The target is subunit IIA of a PTS sugar transporter from Erysipelotrichales, or possibly one domain of it. The binder is a nanobody, numbered sequentially along its chain.

Target sequence: MFSLFSKETVLYAPVNGKIIRIEDVPDQVFASKMMGEGVGFVNDGNEIYAPCDAKVIMVPSSKHAIGLKTKKGIELLIHIGLDTVNLNGEGFQVHVKENDSVKRGQLLISYDKHLMEKKKINLITPLVITNSSEYIIEKLVEESQIGINDKVLIVK

Starting nanobody: DVQLVESGGGLVQAGGSLGLSCAASGTEFRFNVMGWYRQAPGKQREMVATSNNKGKTNYADSAKGRFTISRDNAKNTVYLQMNSLKPEDTAVYYCNYTDAYPWVLFRRYWGQGTQVTVSS

Here is the predicted structure of the unmutated complex.
């Protein structure tokens, strides 16, 4: 059955760890919301999970990010760490392909956290809604510990 | 690769105005963030103003109310109108292009810089 309130979509945390405000991500493009409304994450693990049911619309060759689109047209970007395009794919493993349908909680990407830490990579991971100006975004939590079964955003 | 061509720098008296432009070429990406950063001698490069290609803008506190960023998306060009210039605005101004959509690459490209000098 489709949702009784088909106008809203719930986004779950894509990591087990800590949620932070997007403004606190140490990257001006993310922090100033130039990519859209969103939140940041500090991942306690090394795995990125789908925050909702969606279609994979993009995985760059450098494997450091994933673009998702919901049936309602909500466009999501999960960007693993900061400036991680420069790793050129080293240490990332993608478990899905472009055009796959994914379910909330499905593993999307894993990475070699020890390699990233050795290279002193900032692993703060923004989740942004790149077309957020088309929606009302409700942030359900502020700076706190969360897991992949916790709701973090509602998109109306 | 993206190439950035900056123009519009120069010498201006305090209180005056100056316009900068930056055209990007060599890209077919649709979503990007372009903007202006500046670096005075002995200081770190700092953001001045940025704009995405959907009309959102952001300004440093030092620029608010004096500077206006605008874009021509068809020409992939960003402009910075600088009014009420002060000697402390003296710096090399750099165009930045951040390529982020739909490929989510987040590659950053910089222009060669253009000198703005504000005399008192």
């Amino acid at each position: 059955m489709f949702s009784l309130f088909s106008k809203e979509t719930v986004l779950y945390a894509p990591v087990n760890g800590k949620i932070i405000r997007i403004e606190d991500v140490p990257d001006q493009v993310f922090a100033s919301k130039m990519m859209g409304e969103g939140v940041g994450f500090v991942n306690d693990g090394n795995e990125i999970y789908a925050p909702c049911d969606a279609k994979v619309i993009m995985v760059p060759s450098s494997k450091h990010a994933i673009g998702l689109k919901t049936k309602k047209g909500i466009e999501l970007l999960i960007h693993i760490g900061l400036d991680t395009v420069n790793l050129n794919g080293e240490g990332f493993q993608v478990h899905v392909k472009e055009n796959d349908s994914v379910k909330r909680g499905q593993l999307l990407i894993s990475y070699d956290k020890h390699l990233m830490e050795k290279k002193k990579i900032n692993l703060i991971t923004p989740l942004v809604i790149t077309n957020s100006s088309e929606y009302i975004i409700e942030k359900l939590v502020e700076e706190s510990q969360i897991g992949i079964n916790d709701k973090v955003l509602i998109v109306k | 690769d993206v190439q950035l061509v900056e123009s519009g720098g120069g010498l201006v008296q305090a209180g005056g105005s100056l316009g900068l432009s930056c055209a990007a070429s060599g890209t077919e990406f649709r979503f990007n963030v372009m903007g202006w950063y500046r670096q005075a001698p002995g200081k770190q490069r700092e953001m001045v103003a940025t704009s995405n290609n959907k009309g959102k803008t952001n300004y440093a506190d030092s620029a608010k109310g004096r500077f206006t960023i605008s874009r021509d998306n068809a020409k992939n060009t960003v402009y910075l109108q600088m009014n009420s210039l002060k000697p402390e605005d003296t710096a090399v101004y750099y165009c930045n292009y951040t390529d982020a959509y739909p490929w989510v690459l987040f590659r950053r490209y910089w222009g060669q810089g253009t000198q703005v000098t504000v005399s008192s």

The site on the target combines hydrophobic residues (Val29, Phe30, Met34, Met35, Met58, Pro60, Leu77, Val85) with polar ones, including His64, His79, Asp27 and Asp83. All structures and effects described here are predictions from a structural model, plausible but untested by experiment.

Q: Is the F31V, R108L variant worth pursuing for binding?

A: No, it is predicted to bind far worse. In the starting binder, Phe31 of CDR1 rests against target Met35, and Arg108 of CDR3 forms salt bridges with target Asp27 and Asp83. Leucine cannot pair with those acids, a plausible cost, but the variant has no reliable pose and neither mutation is tested alone.

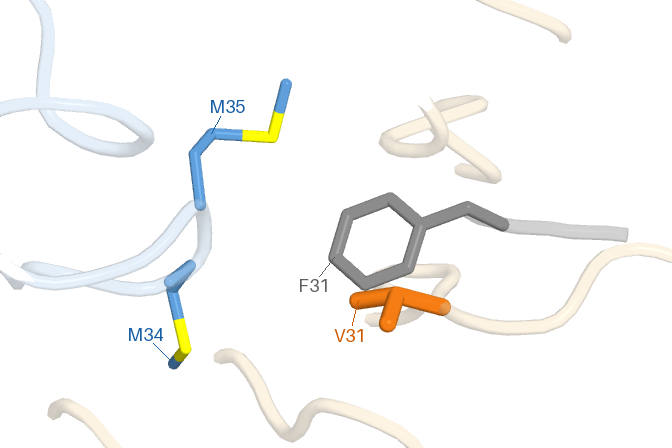
F31V near target Met34 and Met35, with the old side chain gray, the new one orange and target residues blue. Only one of the repeated predictions is pictured each time, with dashes for its possible hydrogen bonds; some don't hold up in repeat predictions, and the text doesn't count them.

Q: Do V104Y and R108N make this a better binder?

A: No, a worse one in the model. The binder's Val104, in CDR3, nestles against target Pro60, Ala65 and Leu77. Tyrosine may crowd that spot, while neutral asparagine gives up Arg108's charge. The variant's placement is uncertain.

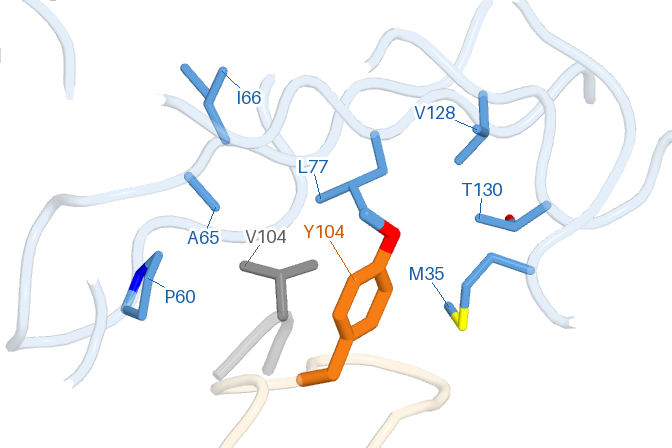
V104Y among target residues including Pro60, Ala65 and Leu77.

Q: Tighter or looser binding after P102G and F106G?

A: Looser, by prediction. In CDR3, Pro102 only grazes target Met58, while Phe106 lies against target Val29, Phe30, Met35 and His79. The glycines remove hydrophobic surface and may make the loop too flexible, though no dependable pose shows which matters.

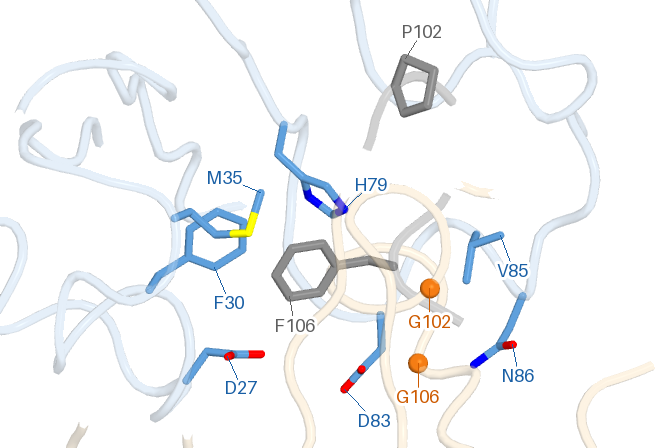
F106G and P102G laid onto the earlier design's pose, with target Phe30, Met35 and His79.

Q: For binding to the target, is V33S an upgrade or a downgrade?

A: A large predicted downgrade, with no convincing pose. The binder's Val33, in CDR1, sits against target Val29 and Met34. Small, polar serine probably makes a poor partner for these greasy side chains.

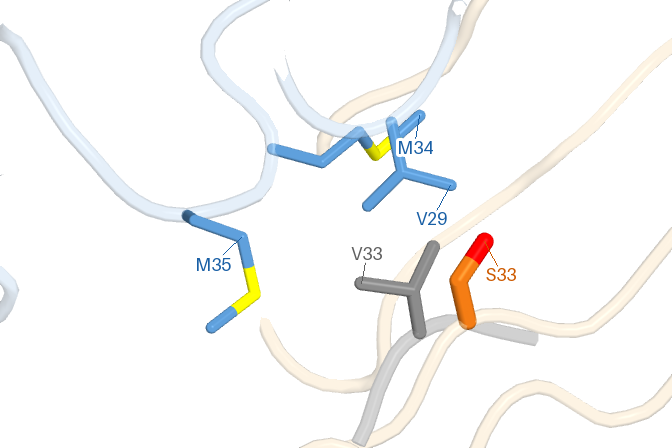
V33S beside target Val29, Met34 and Met35.

Q: Is the V33A, Y101H variant worth pursuing?

A: No, its computed binding is far worse. Alanine shortens the binder side chain facing target Val29 and Met34, and histidine may not reproduce the hydrogen bond from CDR3's Tyr101 to target Glu75. The model cannot place this variant reliably.

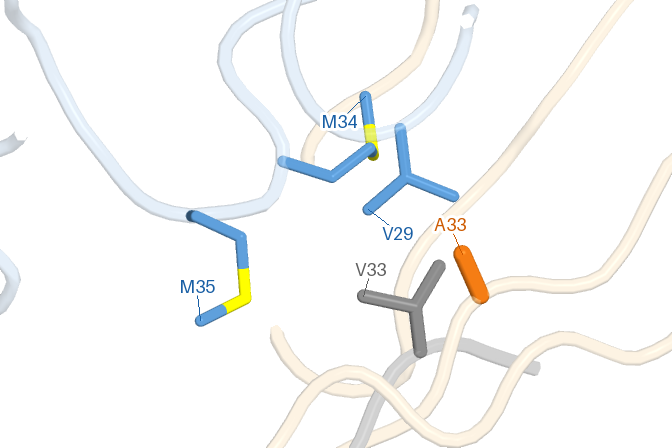
V33A beside target Val29, Met34 and Met35.

Q: Do F31Q and L105V make this a better binder?

A: Yes, the model says they do, and both enter the working design. Binder Gln31 gives up phenylalanine's contact with target Met35. In CDR3, Leu105 touches target Pro60 and hydrogen-bonds through its backbone to His64, whereas Val105 only brushes target His64 and Val85. These thinner contacts do not explain the gain.

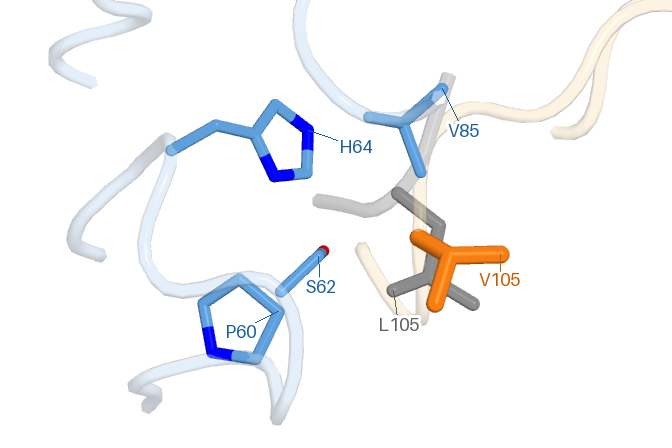
L105V near target Pro60, Ser62, His64 and Val85.

Q: Tighter or looser after V33M and W103S?

A: Much looser, the model predicts, and the pose is unresolved. Methionine may be too long for binder Val33's place against target Val29 and Met34. Serine also removes CDR3's Trp103 ring, which lightly touches target Met35, Met58 and Leu77 in the working design.

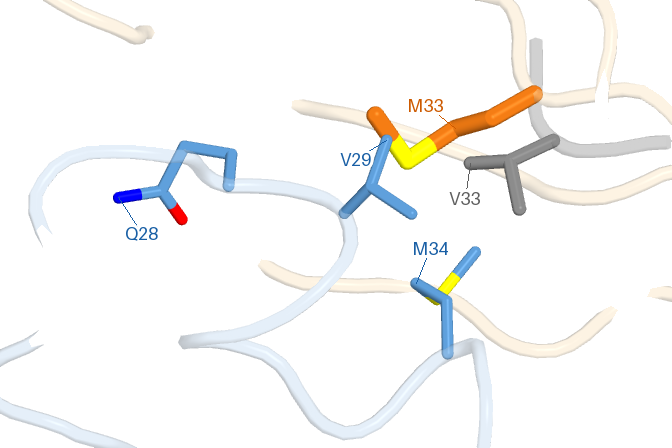
V33M beside target Gln28, Val29 and Met34.

Q: Is P102G alone an upgrade or a downgrade?

A: A downgrade in predicted binding. Binder residue 102 skims target Met58 both before and after, so contacts offer little explanation. Proline's rigid ring may help hold CDR3 in shape.

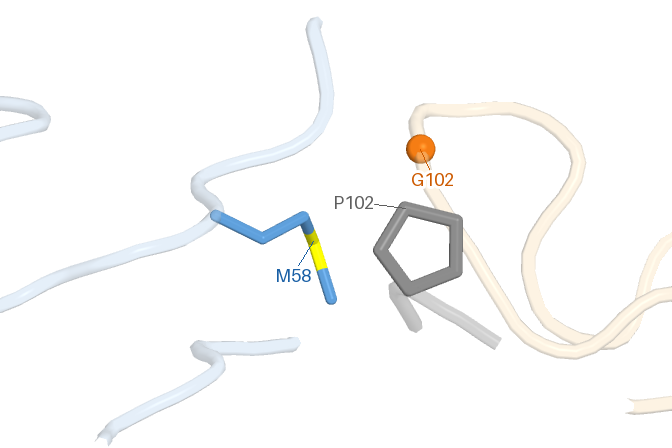
P102G near target Met58, with the old binder laid onto the new pose.

Q: Is the S51R, N52Q variant worth pursuing?

A: No, it is expected to bind far worse. In CDR2, Ser51 grazes target Met34 and Asn52 rests against it. Both replacements are longer and may disrupt this close fit, but there is no trustworthy pose to check.

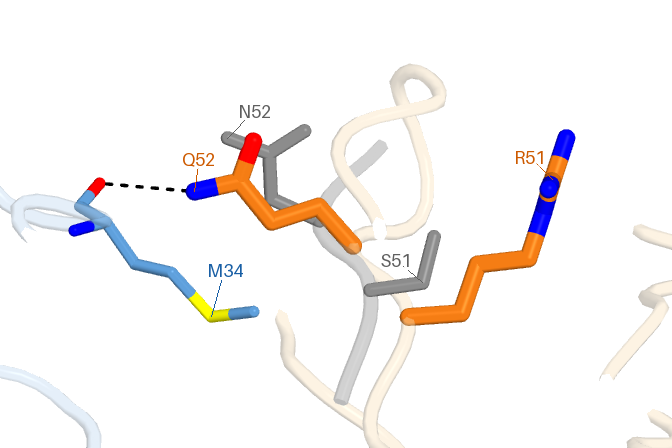
N52Q and S51R beside target Met34.

Q: Do T98S and A100M make this a better binder?

A: No, a worse one by prediction. In CDR3, Thr98 leans on target Val29, a contact that fades when serine drops the methyl group. Binder Met100 meets target Met35 just as alanine does, so its extra length finds no new partner.

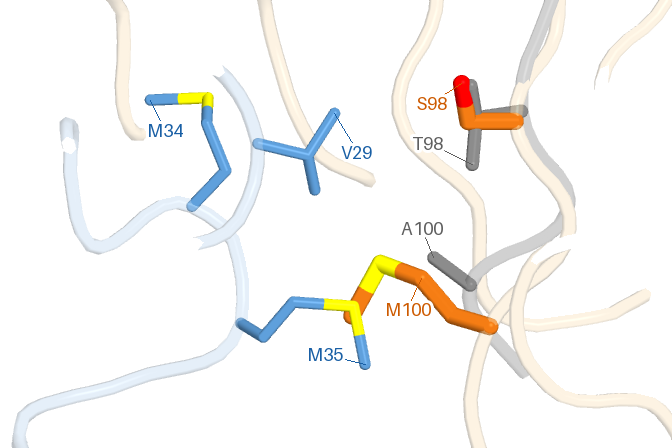
A100M and T98S near target Val29, Met34 and Met35.

Q: Tighter or looser after N53W and R107Y?

A: Tighter in the model, so both join the working design. In CDR2, Asn53 has no lasting target contact, but Trp53 reaches target Met35, and aromatic rings pair well with methionine. In CDR3, Tyr107 keeps arginine's contact with target Val85. Elsewhere, binder Tyr37 now meets target Gln28, and binder Thr50 touches target Met34 and hydrogen-bonds to Ser32. Either mutation could be responsible.

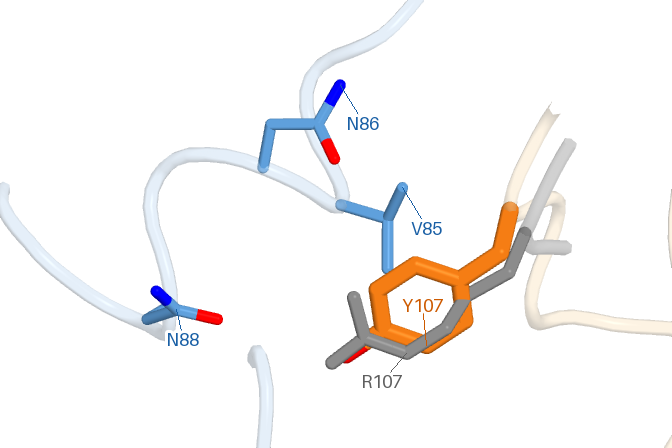
R107Y near target Val85, Asn86 and Asn88.

Q: Is the K54Y, V104W variant an upgrade or a downgrade?

A: A steep computed downgrade, with no settled pose. Tyrosine replaces CDR2's Lys54, which hydrogen-bonds to the backbone of target Thr130. Tryptophan may be too bulky where binder Val104 fits against target Met58, Pro60 and Leu77 and makes a backbone hydrogen bond to His64.

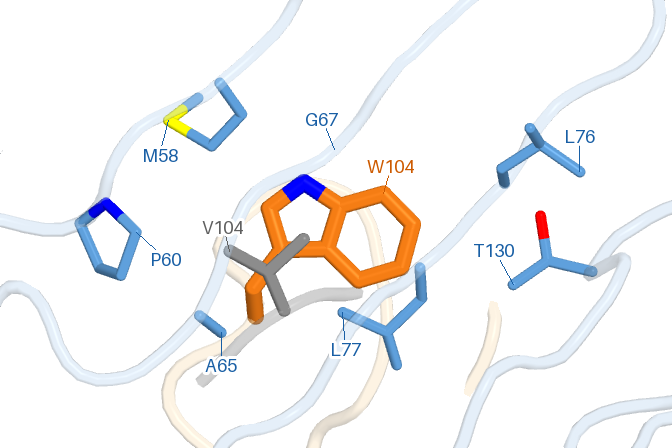
V104W among target residues including Met58, Pro60 and Leu77.

Q: Is the T50S, F106I variant worth pursuing?

A: No, it is predicted to bind worse. Binder Ser50 loses threonine's hydrogen bond to target Ser32 and hardly reaches Met34. Binder Ile106 merely brushes target Val85, leaving phenylalanine's place against target Val29, Phe30, Met35, Leu77 and His79. Binder Tyr37 and Trp103 also lose hold of target Gln28 and Thr130, respectively. These uncompensated losses probably add up.

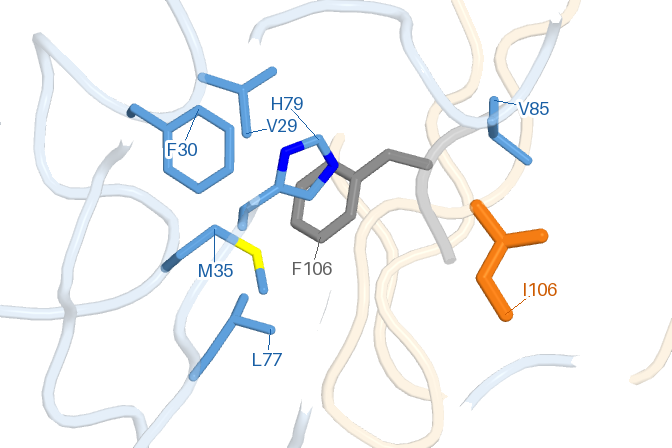
F106I with target residues including Phe30, Met35, His79 and Val85.

Q: Do W53F and V104F make this a better binder?

A: No, the model makes it a worse one. The binder's smaller Phe53 loses target Met35. Its Phe104 shifts to target Met35, Leu77 and Thr130, giving up Met58, Pro60 and the His64 hydrogen bond. Binder Trp103 trades target Thr130 for Met58, displacing binder Pro102, and Thr50 loses its bond to target Ser32. The ring at 104 may be pushing the loop out of position.

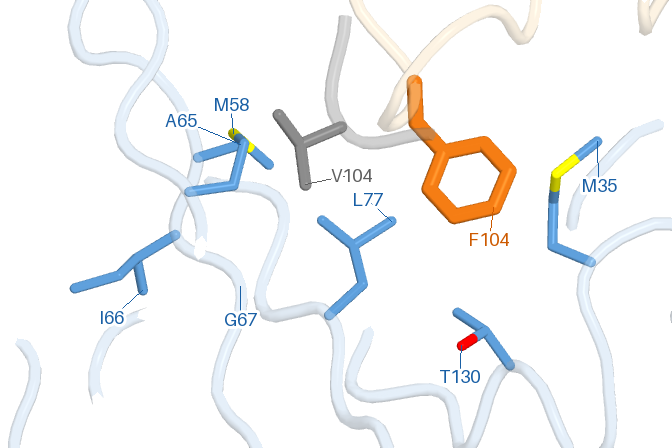
V104F among target residues including Met35, Leu77 and Thr130.

Q: Tighter or looser after V104I and F106G?

A: Tighter, by prediction, and the working design takes both. Binder Ile104 keeps target Pro60 and Leu77, while Gly106 only skims target Val85. Binder Val105 now takes over Phe106's contacts with target Phe30 and Met35, and residue 104's backbone hydrogen bond to target His64. Glycine may let the loop resettle this way. The earlier, unfavorable F106G variant has Leu105 and lacks Pro102, so context probably matters.

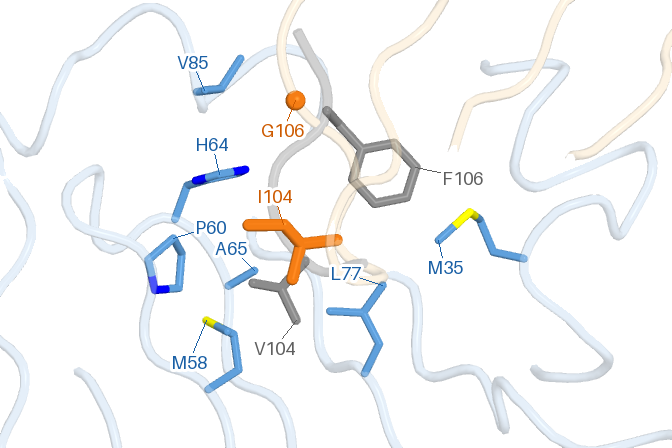
V104I and F106G with target residues including Met35, Pro60, His64 and Leu77.

Q: Is I104A an upgrade or a downgrade?

A: Neither; predicted binding moves sideways, and Ile104 stays. Alanine exchanges firm contact with target Pro60 and Leu77 for light touches on these and on Met58, His64 and Ala65. Binder Trp103 takes over target Met58 from Pro102. Filling this spot snugly seems optional.

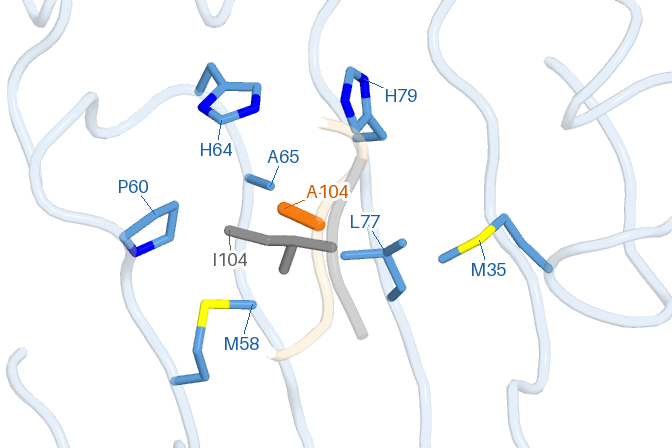
I104A among target residues including Met58, Pro60 and Leu77.

Q: Is the N58A variant worth pursuing?

A: Yes, it is predicted to bind better and becomes the working design. In CDR2, Asn58 presses against target Ser32, whereas Ala58 lightly touches target Ser32 and Met34. Removing an amide with no hydrogen bond to the target may ease the fit, though the contacts alone do not account for the gain.

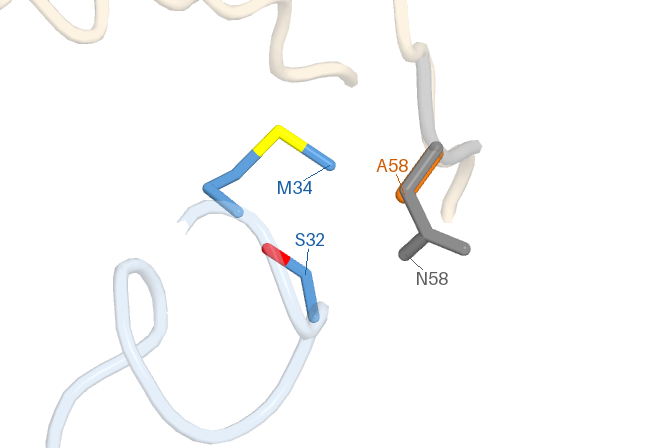
N58A near target Ser32 and Met34.

The best design overall carries F31Q, N53W, N58A, V104I, L105V, F106G and R107Y. It is predicted to bind far better than the start, and the model is confident of its interface.

Final nanobody: DVQLVESGGGLVQAGGSLGLSCAASGTEFRQNVMGWYRQAPGKQREMVATSNWKGKTAYADSAKGRFTISRDNAKNTVYLQMNSLKPEDTAVYYCNYTDAYPWIVGYRYWGQGTQVTVSS

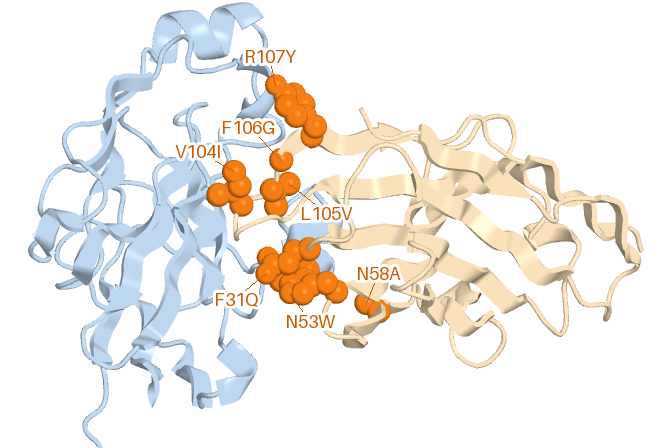
The whole final complex, with the target pale blue, the binder pale orange and side chains that differ from the start as orange spheres.

Q: What does this target want from a binder?

A: The predictions favor closely fitted hydrophobic cover for target Val29, Met34 and Met35, supplied by binder Val33, Thr50, Trp53, Thr98 and Ala100. In CDR3, they favor proline at 102, a modest aliphatic side chain at 104 facing target Pro60 and Leu77, and Val105 against target Phe30, Met35 and His79, with glycine next to it.

Polar contacts complete the modelled interface. Binder Thr50 hydrogen-bonds to target Ser32, Asn52 and Lys54 to the backbones of target Met34 and Thr130, Val105's backbone to target His64 and His79, and Tyr107 to target Asn88. Binder Arg108 pairs with target Asp27 and Asp83, while a small residue suits binder position 58.

The predictions argue against serine at binder position 33 and glycine at 102, each tested alone. They also discourage other replacements of Val33, aromatic rings at 104, longer side chains at 51 and 52, and loss of the charge at 108, though that evidence comes only from paired mutations.